Side-chain swaps in a minibinder against a Vibrio 6-phosphogluconate dehydrogenase NADP-binding domain-containing protein

The binder covers one face of a target helix and the loops on either side, where leucine, isoleucine and phenylalanine form a hydrophobic patch bordered by charged side chains and accessible backbone. This surface belongs to a 6-phosphogluconate dehydrogenase NADP-binding domain-containing protein from Vibrio, and the 63-residue binder meets it with its second and third helices.

Target sequence: MAKISRLALIGFGLTAQNMLRLGVNQAERVITAFDPNTLHDDSCKTQLERFISSGVQGCFSVADAINSAHLILLSDAERDLTPWLEELVPQLKPGQMVADLRSGSVDKARLQQEVESQQAAFIDGEIDIHHDHLVIRSTQHTRLLEIFKSLDIRTAHLDLNHAS

Starting binder: MTREEAKQLLIKIKQKYEKIISNPKDLWKKVFKEFRDELRRKVGSPAQRNEFEKLFIKVVLGL

Co-folded model of the target and the binder:
């Protein structure tokens, strides 16, 4: 898989920050981010500091964040992204890929259908981030591992504990 | 571009918009967007642009 040169992070919380810590080489790509906290007076300052300290290009709308992005990642389940995903989906174009990696009870089936109706690709998975690696759970694990390799995250592993 | 030159650019942009934007969030948004655009024109290295963007934290956000 070719290197991903434009990455958008929608919902920029702890999971996204830890993903960047594990290896996303920002010198070789443009990384944009949007987080609802930038829209509130009480949290905007801290969120801007968080973007800048992480080396990502903070945006004030999903449209700006995903414009020209090859890959769009959702990773932080504690963010209520519903209204922002409703804004995001109509702006998707063929050739874009949405990877929804939020863990927990997040209904992704409707989002997948909507993303694919725009002729964009959709990947469904969950990640748990540890100090020095991340663990993935996905029926598309081969494709997801290739994505992490293209992001320079070499410490991604499948969850092999699936005997239930 | 040197770190001091980037700092003076950021101060100039901040001073321009302080005169006409009273809401702090709108001020920060405008200054940040213009600073980022200027850095893209003047600095070829993404790593160096990220380092200069950290000036925004001290100069504009006051942190």
């Amino acid at each position: 898989m070719a290197k991903i040169s434009r990455l958008a992070l929608i919902g920029f919380g702890l999971t996204a920050q830890n993903m960047l810590r594990l290896g996303v080489n920002q010198a070789e790509r443009v990384i944009t981010a949007f987080d609802p906290n930038t829209l509130h007076d009480d949290s905007c300052k801290t969120q801007l500091e968080r973007f800048i300290s992480s080396g990502v290009q903070g945006c004030f709308s999903v449209a700006d964040a995903i414009n020209s992005a090859h890959l769009i990642l959702l990773s932080d389940a504690e963010r209520d992204l519903t209204p922002w995903l409703e804004e995001l989906v109509p702006q998707l174009k063929p050739g874009q890929m949405v990877a929804d990696l939020r863990s927990g009870s997040v209904d992704k089936a409707r989002l997948q259908q909507e993303v694919e109706s725009q002729q964009a690709a959709f990947i469904d998975g969950e990640i748990d981030i540890h100090h020095d690696h991340l663990v993935i759970r996905s029926t598309q694990h081969t494709r997801l591992l290739e994505i992490f390799k293209s992001l320079d995250i070499r410490t991604a592993h499948l969850d092999l504990n699936h005997a239930s | 571009m040197t770190r001091e030159e980037a700092k003076q650019l950021l101060i100039k942009i901040k001073q321009k918009y302080e005169k006409i934007i009273s809401n702090p969030k709108d001020l920060w948004k405008k200054v940040f967007k213009e600073f980022r655009d200027e850095l893209r024109r003047k600095v070829g290295s993404p790593a160096q642009r990220n380092e200069f963007e950290k000036l925004f934290i001290k100069v504009v956000l006051g942190l």

All structures are computed, and the effects on binding are predictions that no experiment has tested. Each step is compared with the reference, the best design so far, which is initially the starting binder. Swapped residues always belong to the binder.

Step 1. Arg40 to Leu in helix 2, with Phe56 to Met and Ile57 to Leu in helix 3, scores below the reference. Originally, Arg40 hydrogen-bonds to target Gln57, and the other two residues rest against target Ile52. The variant cannot be placed reliably on the target, so its contacts are unknown, and no single swap can be blamed.

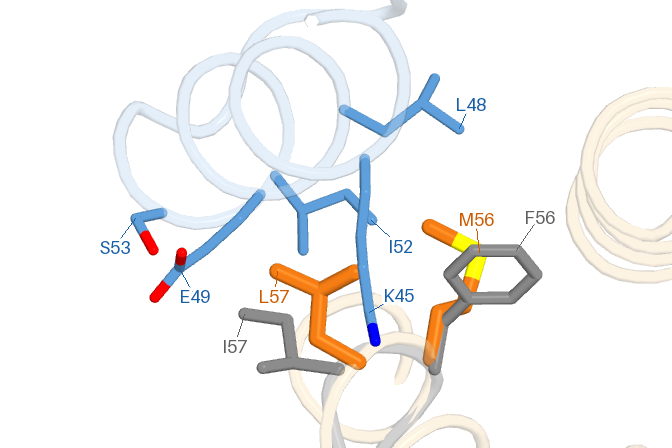
Ile57 to Leu and Phe56 to Met, overlaid on the earlier pose near target Glu49 and Ile52, with old side chains gray, new ones orange and target residues blue. Here and below, any dashes link polar atoms that lie close in one sampled model; a bond that most other predictions lack is treated as absent in the text.

Step 2. Lys25 to Ser, early in helix 2, scores far above the reference and is carried forward. Lysine forms a salt bridge with target Asp41 and a hydrogen bond to the backbone of target Leu39. Serine instead hydrogen-bonds to Asp41 and keeps the contact with target Cys44. Binder Asn23 also gains a bond to Asp41, and binder Lys29 one to the backbone of target Thr38, suggesting that a short side chain lets this region settle against the target.

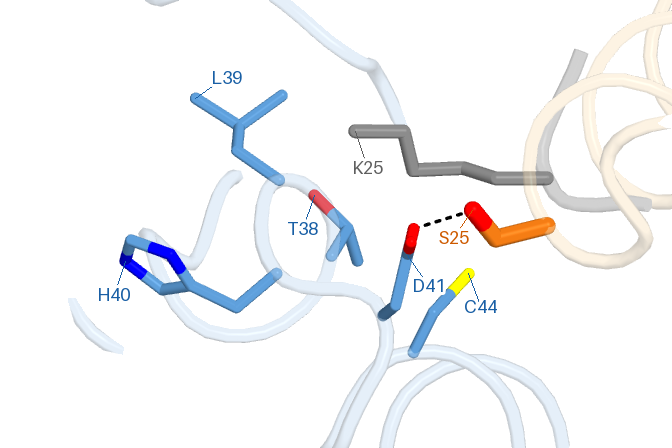
Lys25 to Ser, with target Leu39, Asp41 and Cys44.

Step 3. Phe32 to Val in helix 2 is predicted to be severely damaging. The ring lies against target Ile52 and Phe60, whereas the valine variant has no dependable modeled pose. Valine is also hydrophobic, but is probably too short to span this patch.

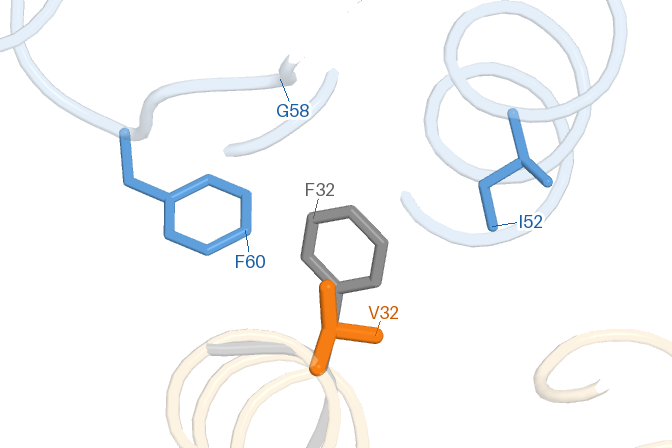
Phe32 to Val, overlaid on the earlier pose near target Ile52, Gly58 and Phe60.

Step 4. Leu63 to Asn, at the binder's C-terminus, scores level with the reference, which stays unchanged. Leucine contacts target Lys45 and Glu49, while asparagine only grazes Lys45. This terminal packing appears to contribute little.

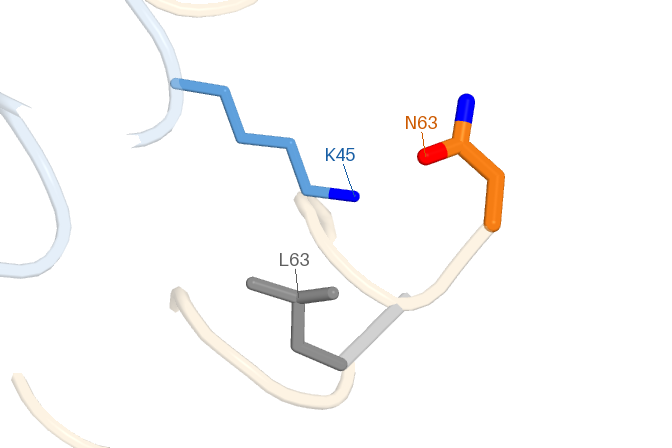
Leu63 to Asn beside target Lys45, with the old binder overlaid on the new pose.

Step 5. Combining Lys29 to Tyr in helix 2 with Asn50 to Leu and Phe56 to Tyr in helix 3 scores far below the reference. Lys29 and Asn50 hydrogen-bond to the target backbone at Thr38 and Gly55, respectively. A leucine side chain cannot make such a bond, and Tyr56 adds a hydroxyl to a hydrophobic contact. Either could be costly, but the variant's placement is too uncertain to tell.

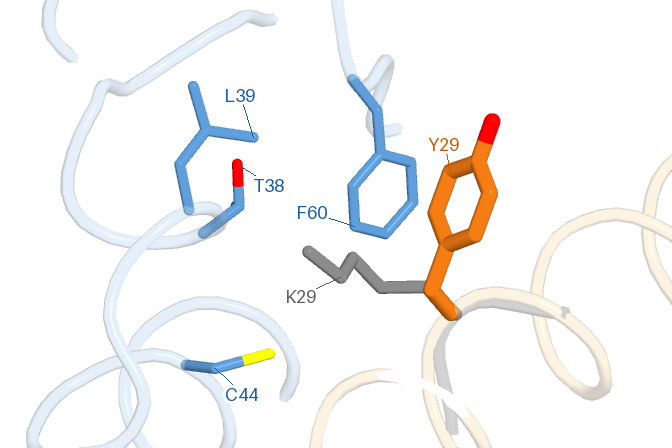
Lys29 to Tyr, with target Thr38, Cys44 and Phe60.

Step 6. On its own, Phe56 to Trp is predicted to be highly damaging. Phenylalanine sits against target Ile52, and no reliable complex emerges with tryptophan. Aromatic character is evidently not enough, perhaps because the larger ring crowds the interface or the binder's own helices.

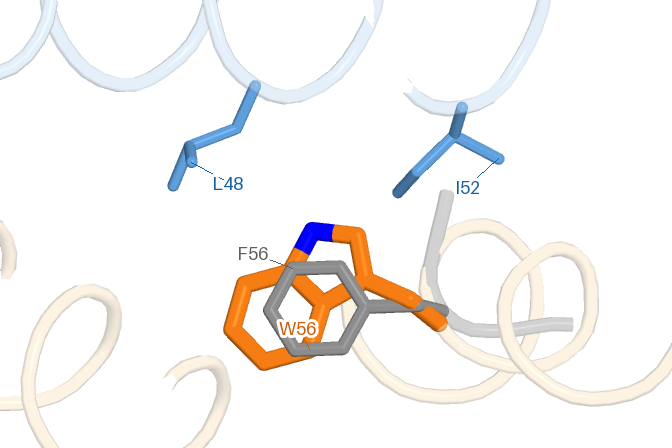
Phe56 to Trp, with target Leu48 and Ile52.

Step 7. Leu61 to Asn, late in helix 3, scores far below the reference. Leucine lies against target Lys45 and Glu49, and its backbone hydrogen-bonds to Lys45. Asparagine still bonds to Lys45 but loses the packing, and binder Asn23 and Lys29 lose hydrogen bonds farther away. The carbon stems of these charged target residues seem to need a hydrophobic partner.

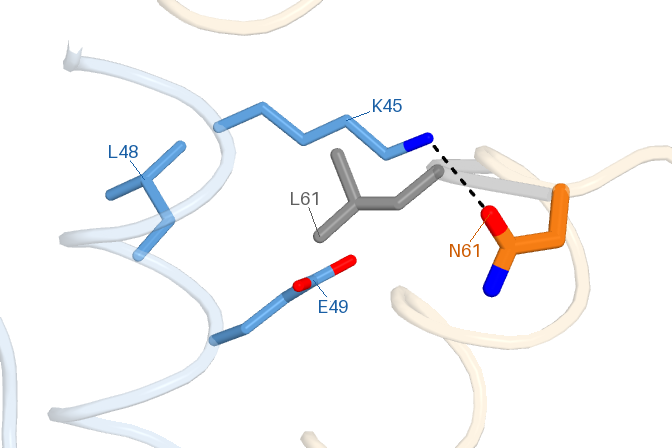
Leu61 to Asn, with target Lys45, Leu48 and Glu49.

Step 8. Three helix 3 swaps, Pro46 to Glu, Lys54 to Glu and Phe56 to Gly, are together predicted to be very damaging. Pro46 only brushes target Gln26, but Lys54 and Phe56 both contact target Ile52. Glycine removes the ring and tends to destabilize helices, a plausible cause that cannot be separated from the two added negative charges. Modeling yields no trustworthy pose.

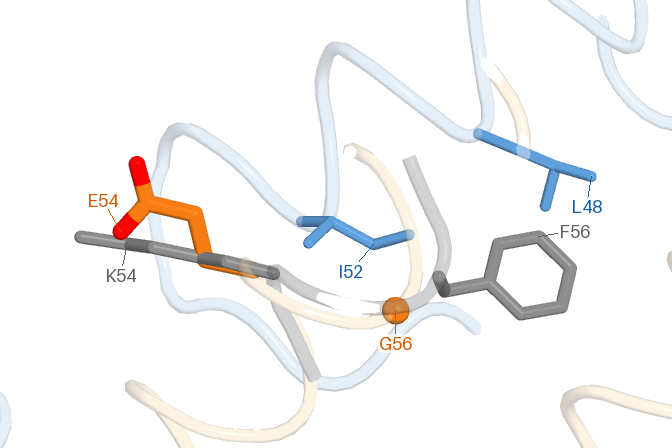
Lys54 to Glu and Phe56 to Gly, overlaid on the earlier pose near target Leu48 and Ile52.

Step 9. With Lys29 to Arg, Arg40 to Ile and Ile57 to Leu, the design scores above the reference and replaces it. Binder Arg29 keeps lysine's contacts with target Thr38, Cys44 and Phe60 and adds a salt bridge to target Asp41. Ile40 gives up the hydrogen bond to target Gln57, while Leu57 preserves the packing against target Glu49 and Ile52. Arginine's longer reach may help, although its contribution is not isolated.

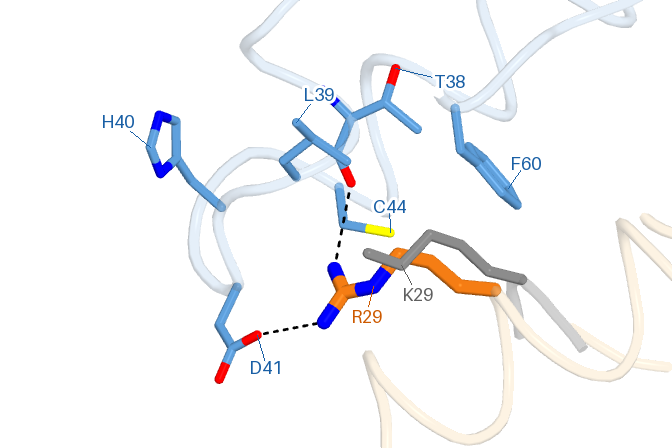
Lys29 to Arg, with target Thr38, Asp41, Cys44 and Phe60.

Step 10. Phe32 to Tyr is predicted to be advantageous and becomes part of the reference. The ring retains its contacts with target Leu48, Ile52, Gly58 and Phe60, and the residue gains a hydrogen bond to the Gly58 backbone. Tyrosine likely suits this site because it covers the hydrophobic patch while offering a hydroxyl to the adjoining loop.

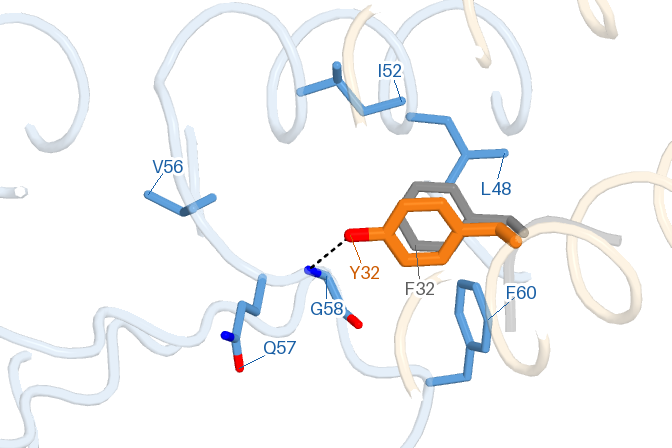
Phe32 to Tyr, with target Leu48, Ile52, Gly58 and Phe60.

Step 11. Arg36 to Lys in helix 2, with Glu53 to Gln and Lys54 to Thr in helix 3, is predicted to be tolerated but is not retained. Lys36 keeps the hydrogen bond to the backbone of target Gly58, loses the salt bridge to target Asp64 and gains contact with target Gln57. Thr54 still meets target Ile52, and position 53 remains peripheral. The salt bridge appears dispensable in this combination.

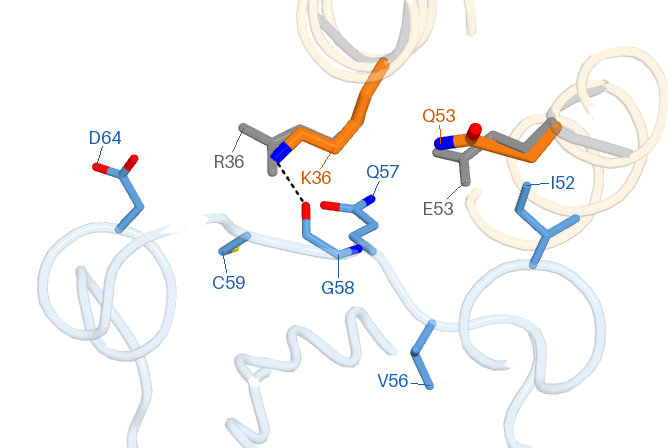
Arg36 to Lys and Glu53 to Gln, with target Ile52, Gln57, Gly58 and Asp64.

Step 12. Glu53 to Val scores about the same as the reference, so glutamate stays. Glutamate skims target Ile52, Val56 and Gln57, and valine skims only Ile52. Such light contact may explain why removing the charge matters so little.

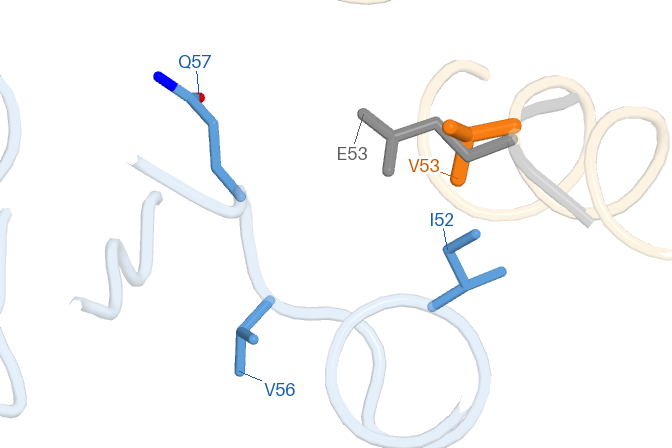
Glu53 to Val, with target Ile52, Val56 and Gln57.

Step 13. Ser25 to Arg, Trp28 to Gln and Arg29 to Ser, all in helix 2, score far below the reference. Arg25 forms a salt bridge with target Asp41, but binder Asn23 loses its bond there. Gln28 makes only glancing contacts where tryptophan leans on target Lys45. Ser29 still reaches target Phe60 but not Thr38, Leu39 or Cys44. These combined losses seem to outweigh the new charge pair.

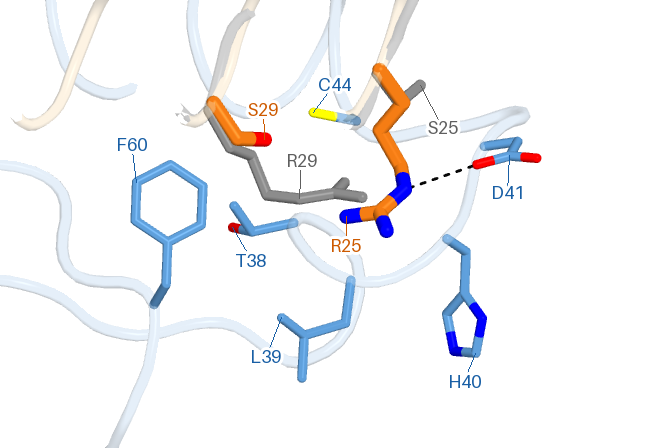
Ser25 to Arg and Arg29 to Ser, with target Thr38, Asp41, Cys44 and Phe60.

Step 14. Tyr32 to Thr is predicted to be damaging. The ring's broad packing and the hydrogen bond to target Gly58 give way to a faint contact with target Leu48. As with valine in step 3, a short branched side chain seems unable to fill the site, even when it carries a hydroxyl.

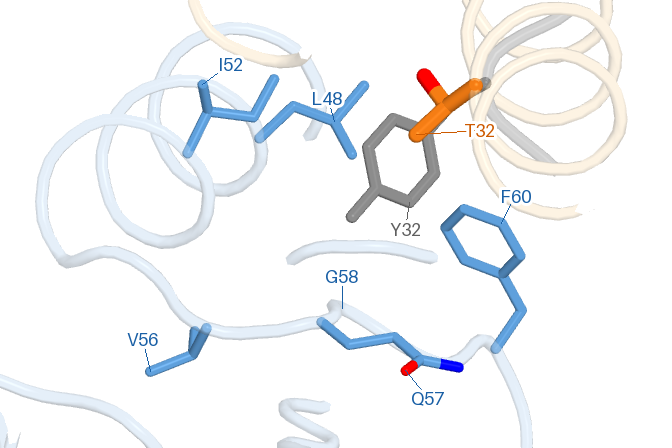
Tyr32 to Thr, with target Leu48, Ile52, Gly58 and Phe60.

Step 15. After Ser25 to Asp, the design scores far below the reference. Serine here hydrogen-bonds to both the side chain and backbone of target Asp41. Aspartate loses these bonds and places a negative charge beside Asp41, and the bond from binder Asn23 also disappears. Repulsion is the likely cause, so small size alone does not seem sufficient.

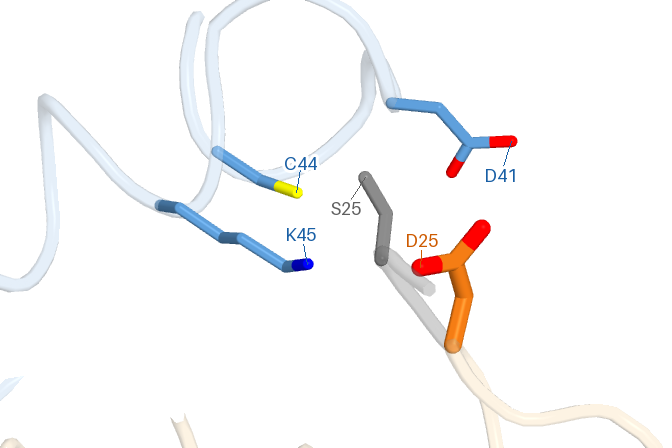
Ser25 to Asp, with target Asp41, Cys44 and Lys45.

Step 16. Leu57 to Lys is predicted to be tolerated, leaving the reference as it is. Lysine maintains the contacts with target Glu49 and Ile52 and adds a hydrogen bond to target Ser53. Its long carbon chain probably stands in for leucine, while the extra bond brings no evident gain.

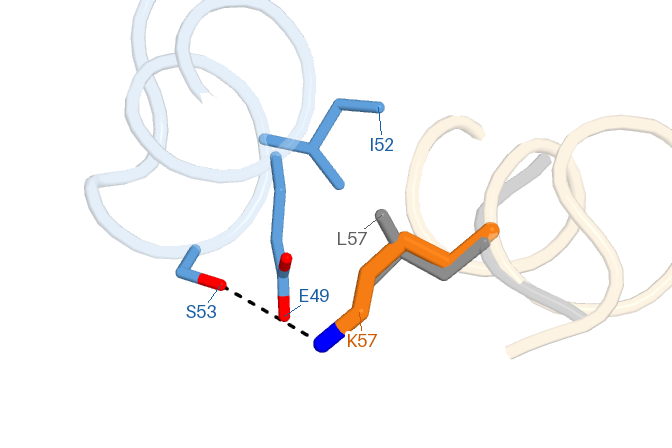
Leu57 to Lys, with target Glu49, Ile52 and Ser53.

Step 17. Lys42 to Arg, Leu61 to Phe and Leu63 to Gln score on a par with the reference and are not carried forward. Position 42, in helix 2, has no persistent target contact with either residue. Phe61 covers target Lys45, Leu48 and Glu49, and Gln63 exchanges packing for a hydrogen bond to Glu49. Together with step 7, this suggests that position 61 needs hydrophobic bulk but not leucine specifically.

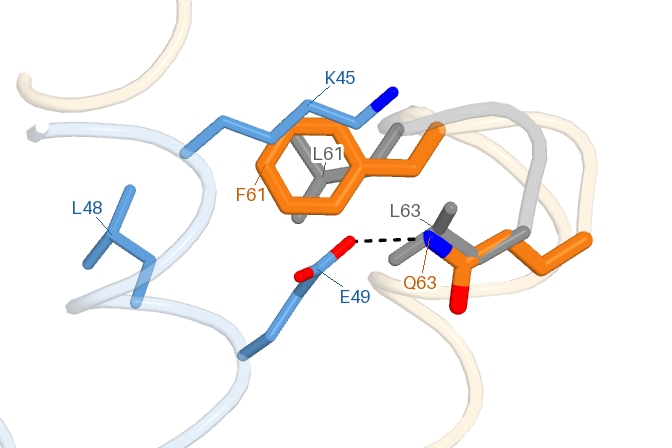
Leu61 to Phe and Leu63 to Gln, with target Lys45, Leu48 and Glu49.

Step 18. Ser25 to Lys and Trp28 to His, with Ala47 to Phe in helix 3, are predicted to be strongly damaging. Lys25 touches target Asp41 and Cys44, but neither it nor binder Asn23 hydrogen-bonds to Asp41. His28 loses tryptophan's contact with target Lys45, while Phe47 meets target Ala27 as alanine does. The result agrees with the preference for serine in step 2, though the other swaps may contribute.

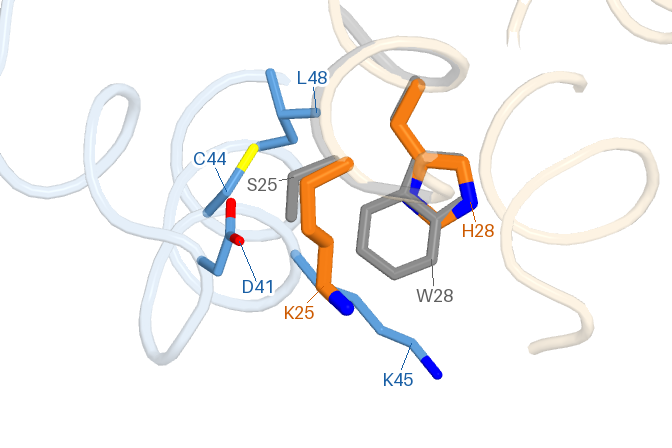
Ser25 to Lys and Trp28 to His, with target Asp41, Cys44, Lys45 and Leu48.

Step 19. Glu53 to Gln, Leu57 to Ile and Leu63 to Arg score level with the reference and do not replace it. Gln53 stays at the margin, Ile57 keeps target Ile52 but loses Glu49, and Arg63 makes no lasting contact. Binder Leu61 picks up target Glu49, which may offset those losses.

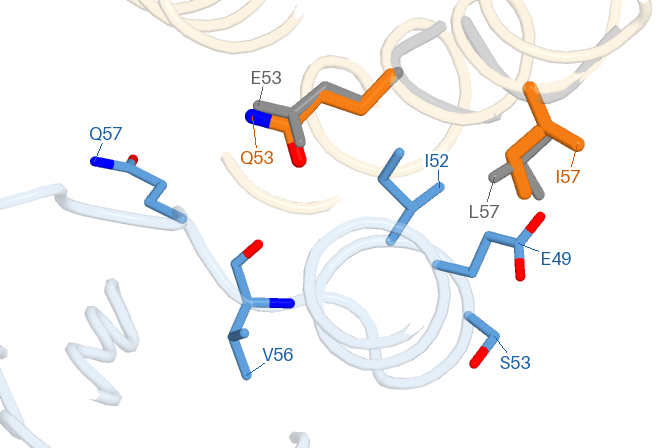
Leu57 to Ile and Glu53 to Gln, with target Glu49, Ile52, Val56 and Gln57.

The best design overall is that of step 10, carrying Lys25 to Ser, Lys29 to Arg, Phe32 to Tyr, Arg40 to Ile and Ile57 to Leu. It scores far above the starting binder, and its interface is predicted with confidence.

Final binder: MTREEAKQLLIKIKQKYEKIISNPSDLWRKVYKEFRDELIRKVGSPAQRNEFEKLFLKVVLGL

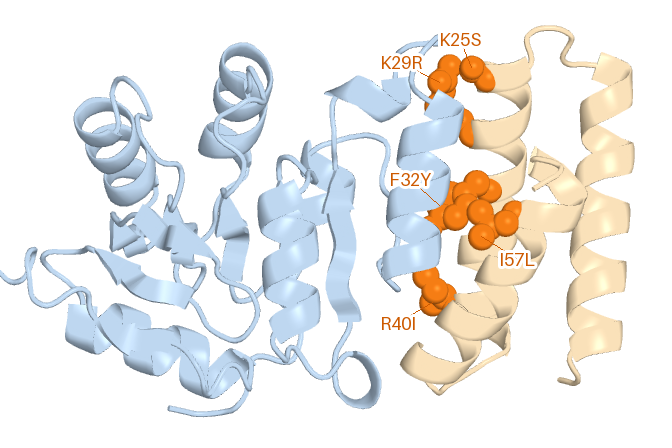
The final complex, with the target pale blue, the binder pale orange and side chains that differ from the start as orange spheres.

Against this target, the predictions favor a hydrophobic center flanked by hydrogen bonds. At binder position 32 they favor an aromatic ring, preferably tyrosine, which covers target Leu48, Ile52 and Phe60 and bonds to the Gly58 backbone. At position 25 they favor small, uncharged serine, which engages target Asp41 alongside binder Asn23. Helix 3 is best served by phenylalanine at 56, against target Ile52, and leucine or phenylalanine at 61, against target Lys45. Binder Trp28, Arg29 and Asn50 also look worth keeping, although that evidence comes only from combined swaps.

The predictions allow arginine or lysine at binder position 36, and leucine, isoleucine or lysine at 57, while 53 and 63 accept varied chemistry. They disfavor acidic or long basic residues at 25, short branched ones at 32, tryptophan at 56 and a small polar residue such as asparagine at 61.